A methionine just beyond a short, glycine-rich loop marks the site where an antibody Fv is modelled against its target, a bacterial molybdenum-binding protein.

Target sequence: MKHGARNDIPAEVIEIKRGGVMAQVTVRLKGTDYRMSSVMTLDSLSELELKEGSEVHVLAKAVNVLLVKP

Starting Fv: VH: EVQLVQSGAEVKKPGASVKVSCKASGYTFTDKFYHWVRQAPGQGLEWIGGIHSSSGLAIYRRKFQGRVTMTADTSTSTVYMELSSLRSEDTAVYYCARWEGYALQYWGQGTLVTVSS VL: DVQVTQSPSSLSASVGDRVTITCRSSQSVDDDNPYSSISWYLHKPGKAPQLLIYEISNRASGVPDRFSGSGSGTDFTLTISSLQPEDFATYYCMQDDFTTYTFGQGTKVEIK

Predicted starting complex, target first:
């Protein structure tokens, strides 16, 4: 798949919470204990055919990665 | 126990806007799905839209797109619905509700919005 | 767009009667489809709606066992096996799908 994102991280779907018309999908970043969540329409969830255990890639454009120094 | 407490009744003129609040208490506010449903006098229930509290992603019924905005404030555990360009047919009781499991389990007490000249 | 039609629009019944309310959807609901289902709500004037049945046939917590839901495809039923005085209310079915919630027009149940 072609994309313009500089950050491309393999991950595994570990939880799908549905909330009517929408869902929250939580993934574990491969090789780590860190988690990320994506929120999408149920239509998008269906098109991606996601289920727990699905292997996915987290894509993020550099401009959307915010850095905060503690 | 989850409780949803809404702001008080509003009287508005045609063309104005109204913003109704829904404060959640009793349990976790974040990563939850909140929806708005209204009932006009003599009419049935009508879904307006929903919002994910943490991301702010909102989905609106097509009829309301362009006139409705839903927001969430995690610092106050409150979701909001703002309806603009009010018409007399927007007179209704507006309910917030929270999705839990498989349905709209928790409901606010309702907010009467009256639009009259 | 999904359309949901309830029948009847209103009914009168006596305490102890069996009451049946039907809900027909323009879009089929399949038990194996996790993205489309039917729920039932009770609404009394001046009060918030109350969830009765979710996912076609499951009673919500605290709902008496006289309430039951059934159906498949496009046709769904709420049954009250022995009507009680507190069951005087308007009943709504709701279909959720990928993109929207659609309520039926409601069924008003009046006690004779």
């Amino acid at each position: 798949m072609k994309h313009g994102a500089r950050n491309d991280i393999p991950a595994e779907v570990i939880e799908i919470k549905r909330g009517g018309v929408m869902a929250q999908v939580t993934v574990r970043l491969k090789g780590t204990d860190y988690r990320m969540s994506s929120v999408m329409t149920l239509d998008s969830l269906s098109e991606l055919e996601l289920k727990e255990g699905s292997e996915v890639h987290v894509l993020a454009k550099a401009v959307n990665v915010l850095l905060v120094k503690p | 126990e989850v409780q949803l407490v809404q702001s008080g009744a509003e009287v508005k003129k045609p063309g104005a806007s109204v913003k109704v609040s829904c404060k959640a208490s009793g349990y976790t506010f974040t990563d939850k799905f909140y929806h708005w449903v209204r009932q006009a006098p003599g009419q049935g229930l009508e879904w307006i839209g929903g919002i994910h509290s943490s991301s702010g992603l909102a989905i609106y019924r097509r009829k309301f797109q362009g006139r409705v905005t839903m927001t969430a404030d995690t610092s106050t555990s409150t979701v909001y619905m703002e309806l603009s360009s009010l018409r007399s047919e927007d007179t209704a009781v507006y309910y917030c509700a929270r999705w839990e499991g498989y349905a709209l389990q928790y409901w606010g007490q309702g907010t009467l919005v009256t639009v009259s000249s | 767009d999904v359309q949901v039609t309830q029948s009847p629009s209103s009914l009168s019944a006596s305490v102890g009667d069996r009451v049946t309310i039907t809900c027909r959807s323009s879009q089929s609901v399949d038990d194996d489809n996790p993205y489309s289902s039917i729920s039932w709500y009770l609404h009394k004037p001046g009060k918030a709606p109350q969830l009765l049945i979710y996912e076609i046939s499951n009673r919500a917590s605290g709902v008496p066992d006289r309430f039951s839901g059934s159906g498949s495809g496009t046709d769904f039923t709420l049954t009250i096996s022995s009507l009680q005085p507190e069951d005087f209310a308007t009943y709504y079915c709701m279909q959720d799908d990928f993109t929207t919630y659609t309520f039926g027009q409601g069924t008003k149940v009046e006690i004779k």

The target's Gly19–Gly20–Val21 loop joins two strands, with Met22 on the second and a helix bearing Leu42 and Asp43 nearby. Binder residues are marked HC (heavy chain) or LC (light chain), and unmarked residues are the target's. Numbering is sequential along each chain. All structures and outcomes here are computational predictions, not measurements.

## Round 1: HC F33W

HC F33W enlarges a CDR-H1 ring that lies against Arg18, Gly19, Met22, Ala23 and Gln24. With this replacement, the binder is predicted to fall far short of the starting design. No reliable pose emerges, suggesting that the indole is too large for the space.

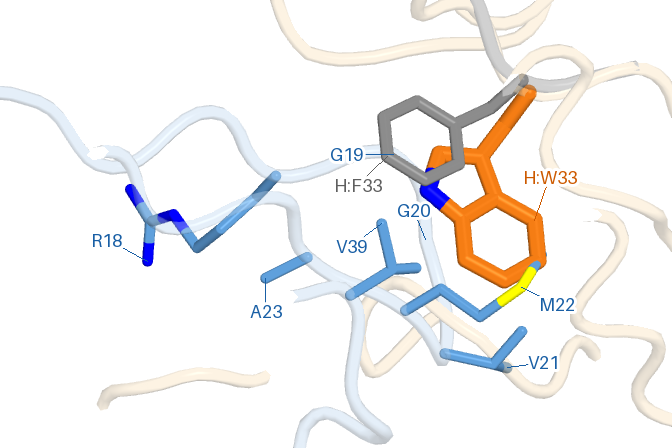
HC F33W is overlaid on the earlier pose, with the old side chain gray, the new one orange, and target residues including Gly19 and Met22 blue. Here and below, any dashes link polar atoms that lie close in one sampled model; the description keeps to bonds found in a majority of the models.

## Round 2: LC T99R

LC T99R replaces a CDR-L3 threonine that only grazes Val21. The variant gains predicted affinity and becomes the best design so far. The arginine forms a salt bridge with Asp43, so its reach and positive charge probably account for the gain.

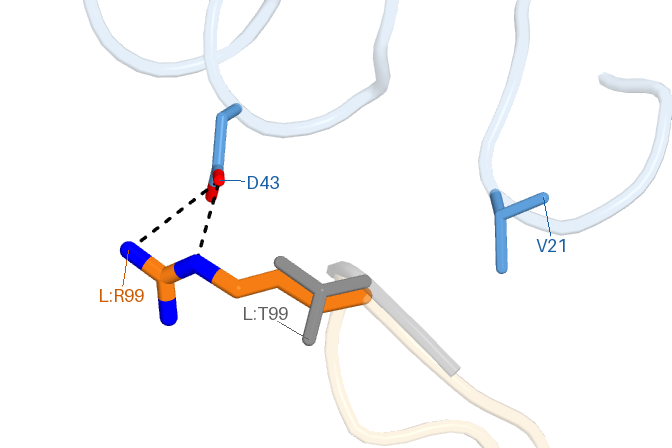
LC T99R is shown with Val21 and Asp43.

## Round 3: LC F98S

LC F98S removes the neighbouring ring, which now rests on Ser46. With serine introduced, predicted affinity rises, and the replacement is carried forward. The serine contacts Leu42 and hydrogen-bonds to Asp43, suggesting that this partly polar helix surface rewards a hydroxyl.

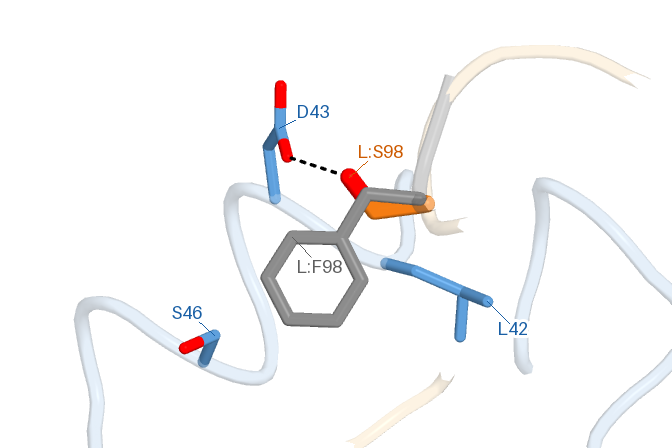
LC F98S is shown with Leu42, Asp43 and Ser46.

## Round 4: HC D31N

HC D31N neutralizes a CDR-H1 aspartate that touches Gln24 and makes a backbone hydrogen bond to Lys17. Built into the best design so far, it preserves predicted binding and is not adopted. Both contacts persist, and neither appears to need the charge.

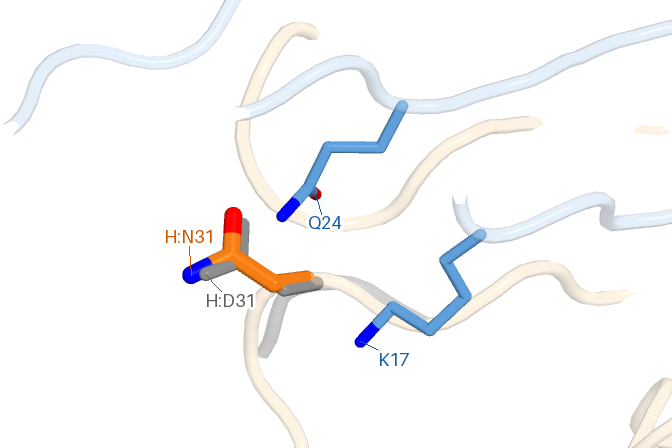
HC D31N appears beside Lys17 and Gln24.

## Round 5: HC G50R

HC G50R puts a long, charged side chain on a CDR-H2 glycine that scarcely reaches Met22. Relative to the best design so far, predicted affinity decreases sharply. The complex cannot be modelled with confidence, perhaps because arginine finds no room here.

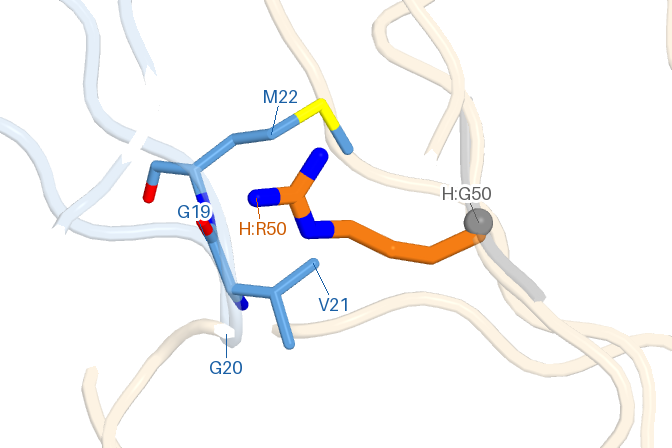
HC G50R is overlaid on the earlier pose, beside Gly19 through Met22.

## Round 6: HC F33G

HC F33G deletes the ring spanning Arg18, Gly19 and Met22 through Gln24. This is expected to make the binder far looser than the best design so far. Glycine only brushes Gly19 and Met22, and the hydrogen bonds from HC Asp31 to Lys17 and LC Ser98 to Asp43 disappear. HC His52 now reaches Met22 and LC Asp96 forms a salt bridge with Arg18, but these apparently cannot replace the ring's packing.

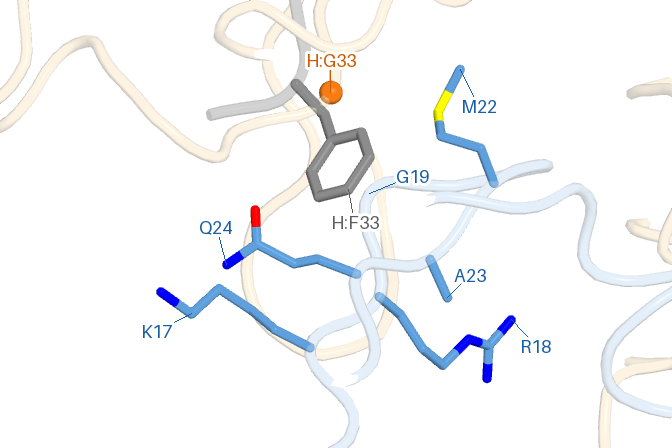
HC F33G is shown with Lys17 through Gly19 and Met22 through Gln24.

## Round 7: HC H52T

HC H52T shortens a CDR-H2 residue that hydrogen-bonds to Gln24 and leans on Val39. With threonine included, the binder is predicted to trail the best design so far by a wide margin. Threonine still bonds to Gln24 but leaves Val39. Nearby, HC Asp31 loses its Gln24 contact and trades its backbone bond to Lys17 for a salt bridge. Lost packing may be responsible, although several new contacts, including a hydrogen bond from HC Ser54 to Gln24, make the explanation uncertain.

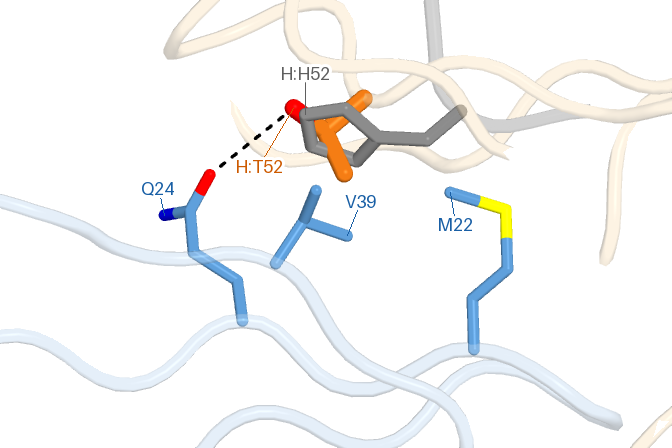
HC H52T appears with Met22, Gln24 and Val39.

## Round 8: LC Y101L

LC Y101L exchanges a CDR-L3 tyrosine lying against Gly20 for a smaller, aliphatic residue. The variant shows a large gain in predicted affinity and becomes the best design so far. Leucine only skims Gly20 and Val21, while HC His35 gains contact with Gly20. The loop may settle more comfortably against the heavy chain, though the contacts hardly explain so large an effect.

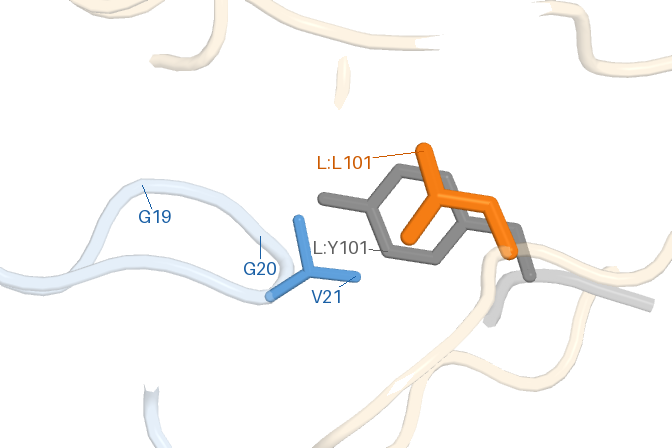
LC Y101L is shown with Gly19, Gly20 and Val21.

## Round 9: HC W99N

HC W99N replaces the CDR-H3 tryptophan covering Gly19 and Gly20. With asparagine introduced, predicted affinity falls steeply, so tryptophan stays. Asparagine retains only the Gly19 contact, while HC Tyr102 picks up Arg18. Glycines leave their backbone exposed, and a broad indole probably covers it better than a small amide does.

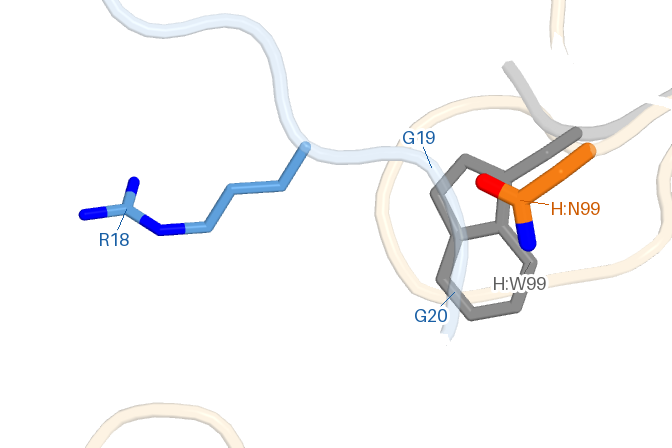
HC W99N appears beside Arg18, Gly19 and Gly20.

## Round 10: LC D97S

LC D97S removes a CDR-L3 charge in marginal contact with Val21 and Leu42. Placed in the best design so far, it leaves predicted binding about the same and is not kept. Serine is similarly peripheral, which probably explains the tolerance.

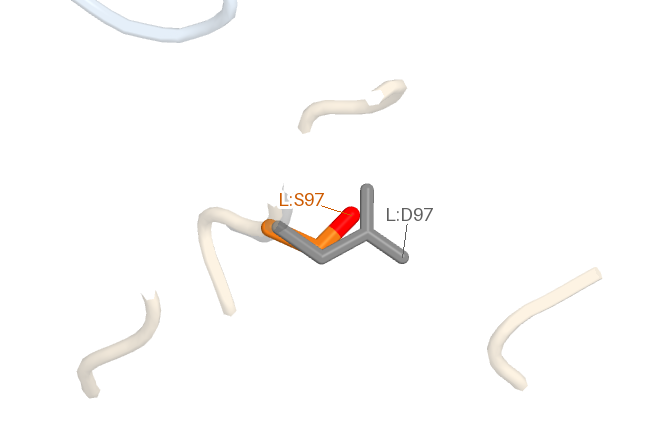
LC D97S is shown with no target residue close enough to draw.

## Round 11: HC G101E

HC G101E adds an acid to a CDR-H3 glycine at the fringe of Arg18. Predicted affinity is maintained, and the best design so far stands. Despite the complementary charges, glutamate only grazes Arg18 and forms no salt bridge.

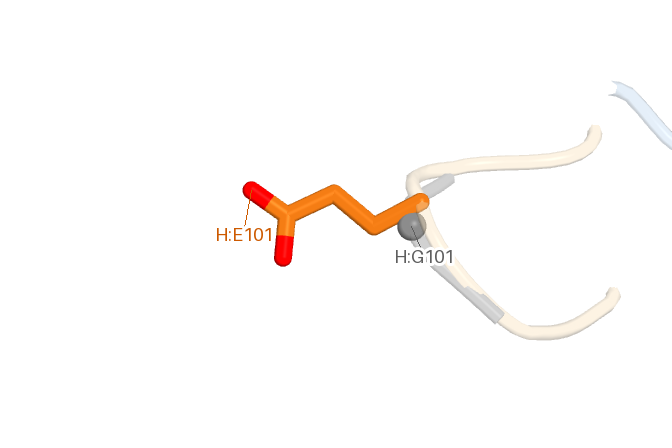
HC G101E is shown with no target residue in drawing range.

## Round 12: LC S98Y

LC S98Y returns a ring to the position where serine contacts Leu42 and bonds to Asp43. The binder is expected to be neither tighter nor looser, so serine remains. Tyrosine lies along Leu42, Asp43 and Ser46 and hydrogen-bonds to Ser46. The earlier phenylalanine's shortcoming therefore seems to be its lack of a hydroxyl more than its bulk.

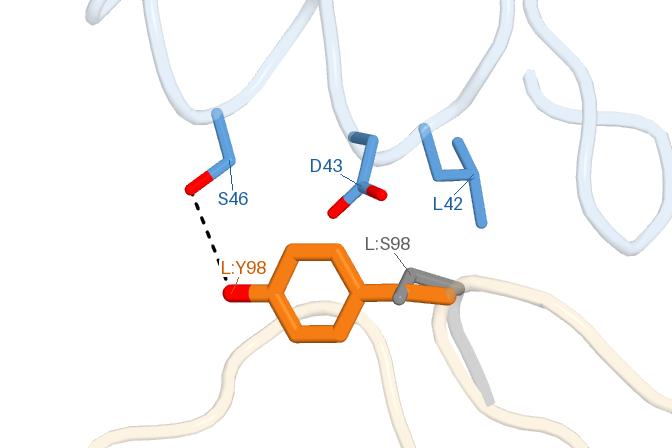
LC S98Y appears with Leu42, Asp43 and Ser46.

## Round 13: HC G50D

HC G50D places a short acid at the glycine bordering Met22. As long as it is included, the binder is predicted to rank far below the best design so far. As with arginine, no dependable pose results. Since opposite charges fare alike, crowding or the cost of burying a charge is the likely cause.

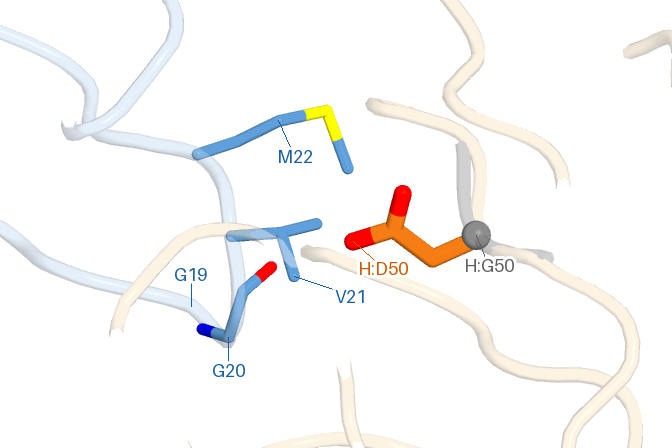
HC G50D is overlaid on the earlier pose, beside Gly19 through Met22.

## Round 14: LC Y35H

LC Y35H shrinks a CDR-L1 ring that touches Arg18, Leu42, Leu45 and Ser46. The variant roughly matches the best design so far in predicted affinity and is not retained. Histidine keeps only Arg18, suggesting that this position's helix contacts contribute little.

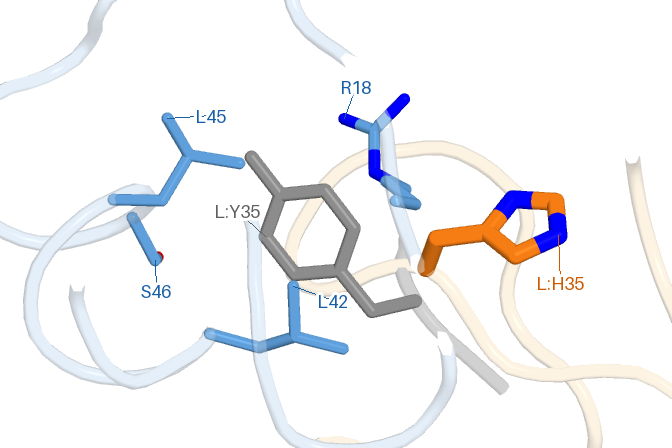
LC Y35H is shown with Arg18, Leu42, Leu45 and Ser46.

## Round 15: HC G101D

HC G101D puts aspartate at the glycine that skirts Arg18. With it introduced, predicted affinity holds steady, and glycine is kept. Like glutamate, aspartate makes only glancing contact, apparently too poorly placed to pair with Arg18.

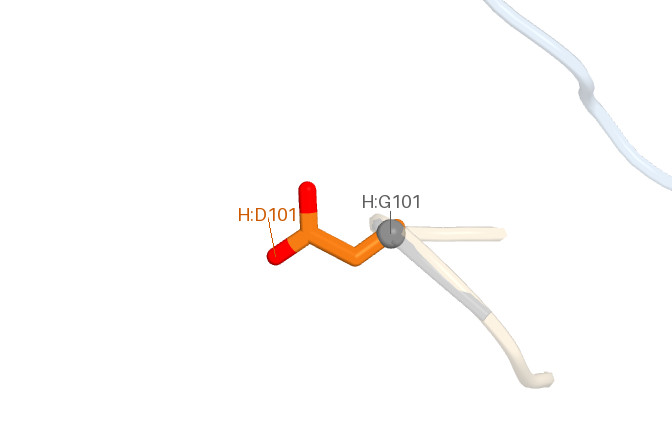
HC G101D is shown with no target residue near enough to draw.

## What the predictions favor

The best design overall carries LC T99R, LC F98S and LC Y101L. Its interface is confidently modelled, and its predicted binding is far better than that of the starting design.

Final Fv: VH: EVQLVQSGAEVKKPGASVKVSCKASGYTFTDKFYHWVRQAPGQGLEWIGGIHSSSGLAIYRRKFQGRVTMTADTSTSTVYMELSSLRSEDTAVYYCARWEGYALQYWGQGTLVTVSS VL: DVQVTQSPSSLSASVGDRVTITCRSSQSVDDDNPYSSISWYLHKPGKAPQLLIYEISNRASGVPDRFSGSGSGTDFTLTISSLQPEDFATYYCMQDDSRTLTFGQGTKVEIK

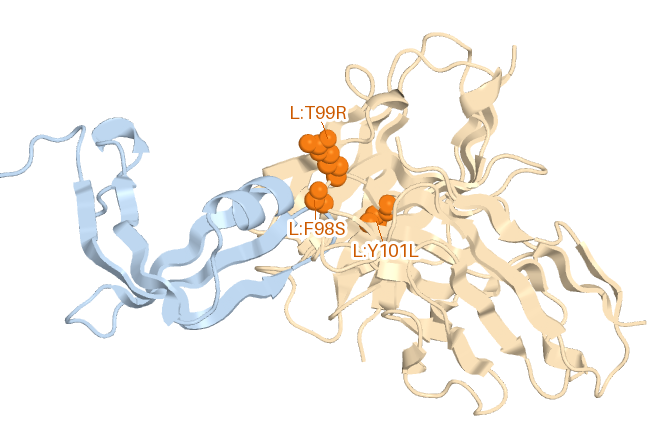
The final complex shows the target in pale blue and the binder in pale orange, with side chains that differ from the start as orange spheres.

Over the target's loop and strands, the predictions favor heavy-chain rings: HC Phe33 across Gly19 and Met22, HC Trp99 over the glycines, and HC His52 between Gln24 and Val39. Beside the loop, LC position 101 does much better with leucine than with tyrosine. At the helix, the predictions favor polar partners, namely LC Arg99 opposite Asp43 and a hydroxyl-bearing serine or tyrosine at LC position 98.

HC positions 31 and 101 and LC positions 35 and 97 tolerate the replacements tried, without predicted benefit. The changes the predictions warn against are enlarging or removing the ring of HC Phe33, putting small polar residues in place of HC His52 or HC Trp99, and adding a charged side chain at HC Gly50.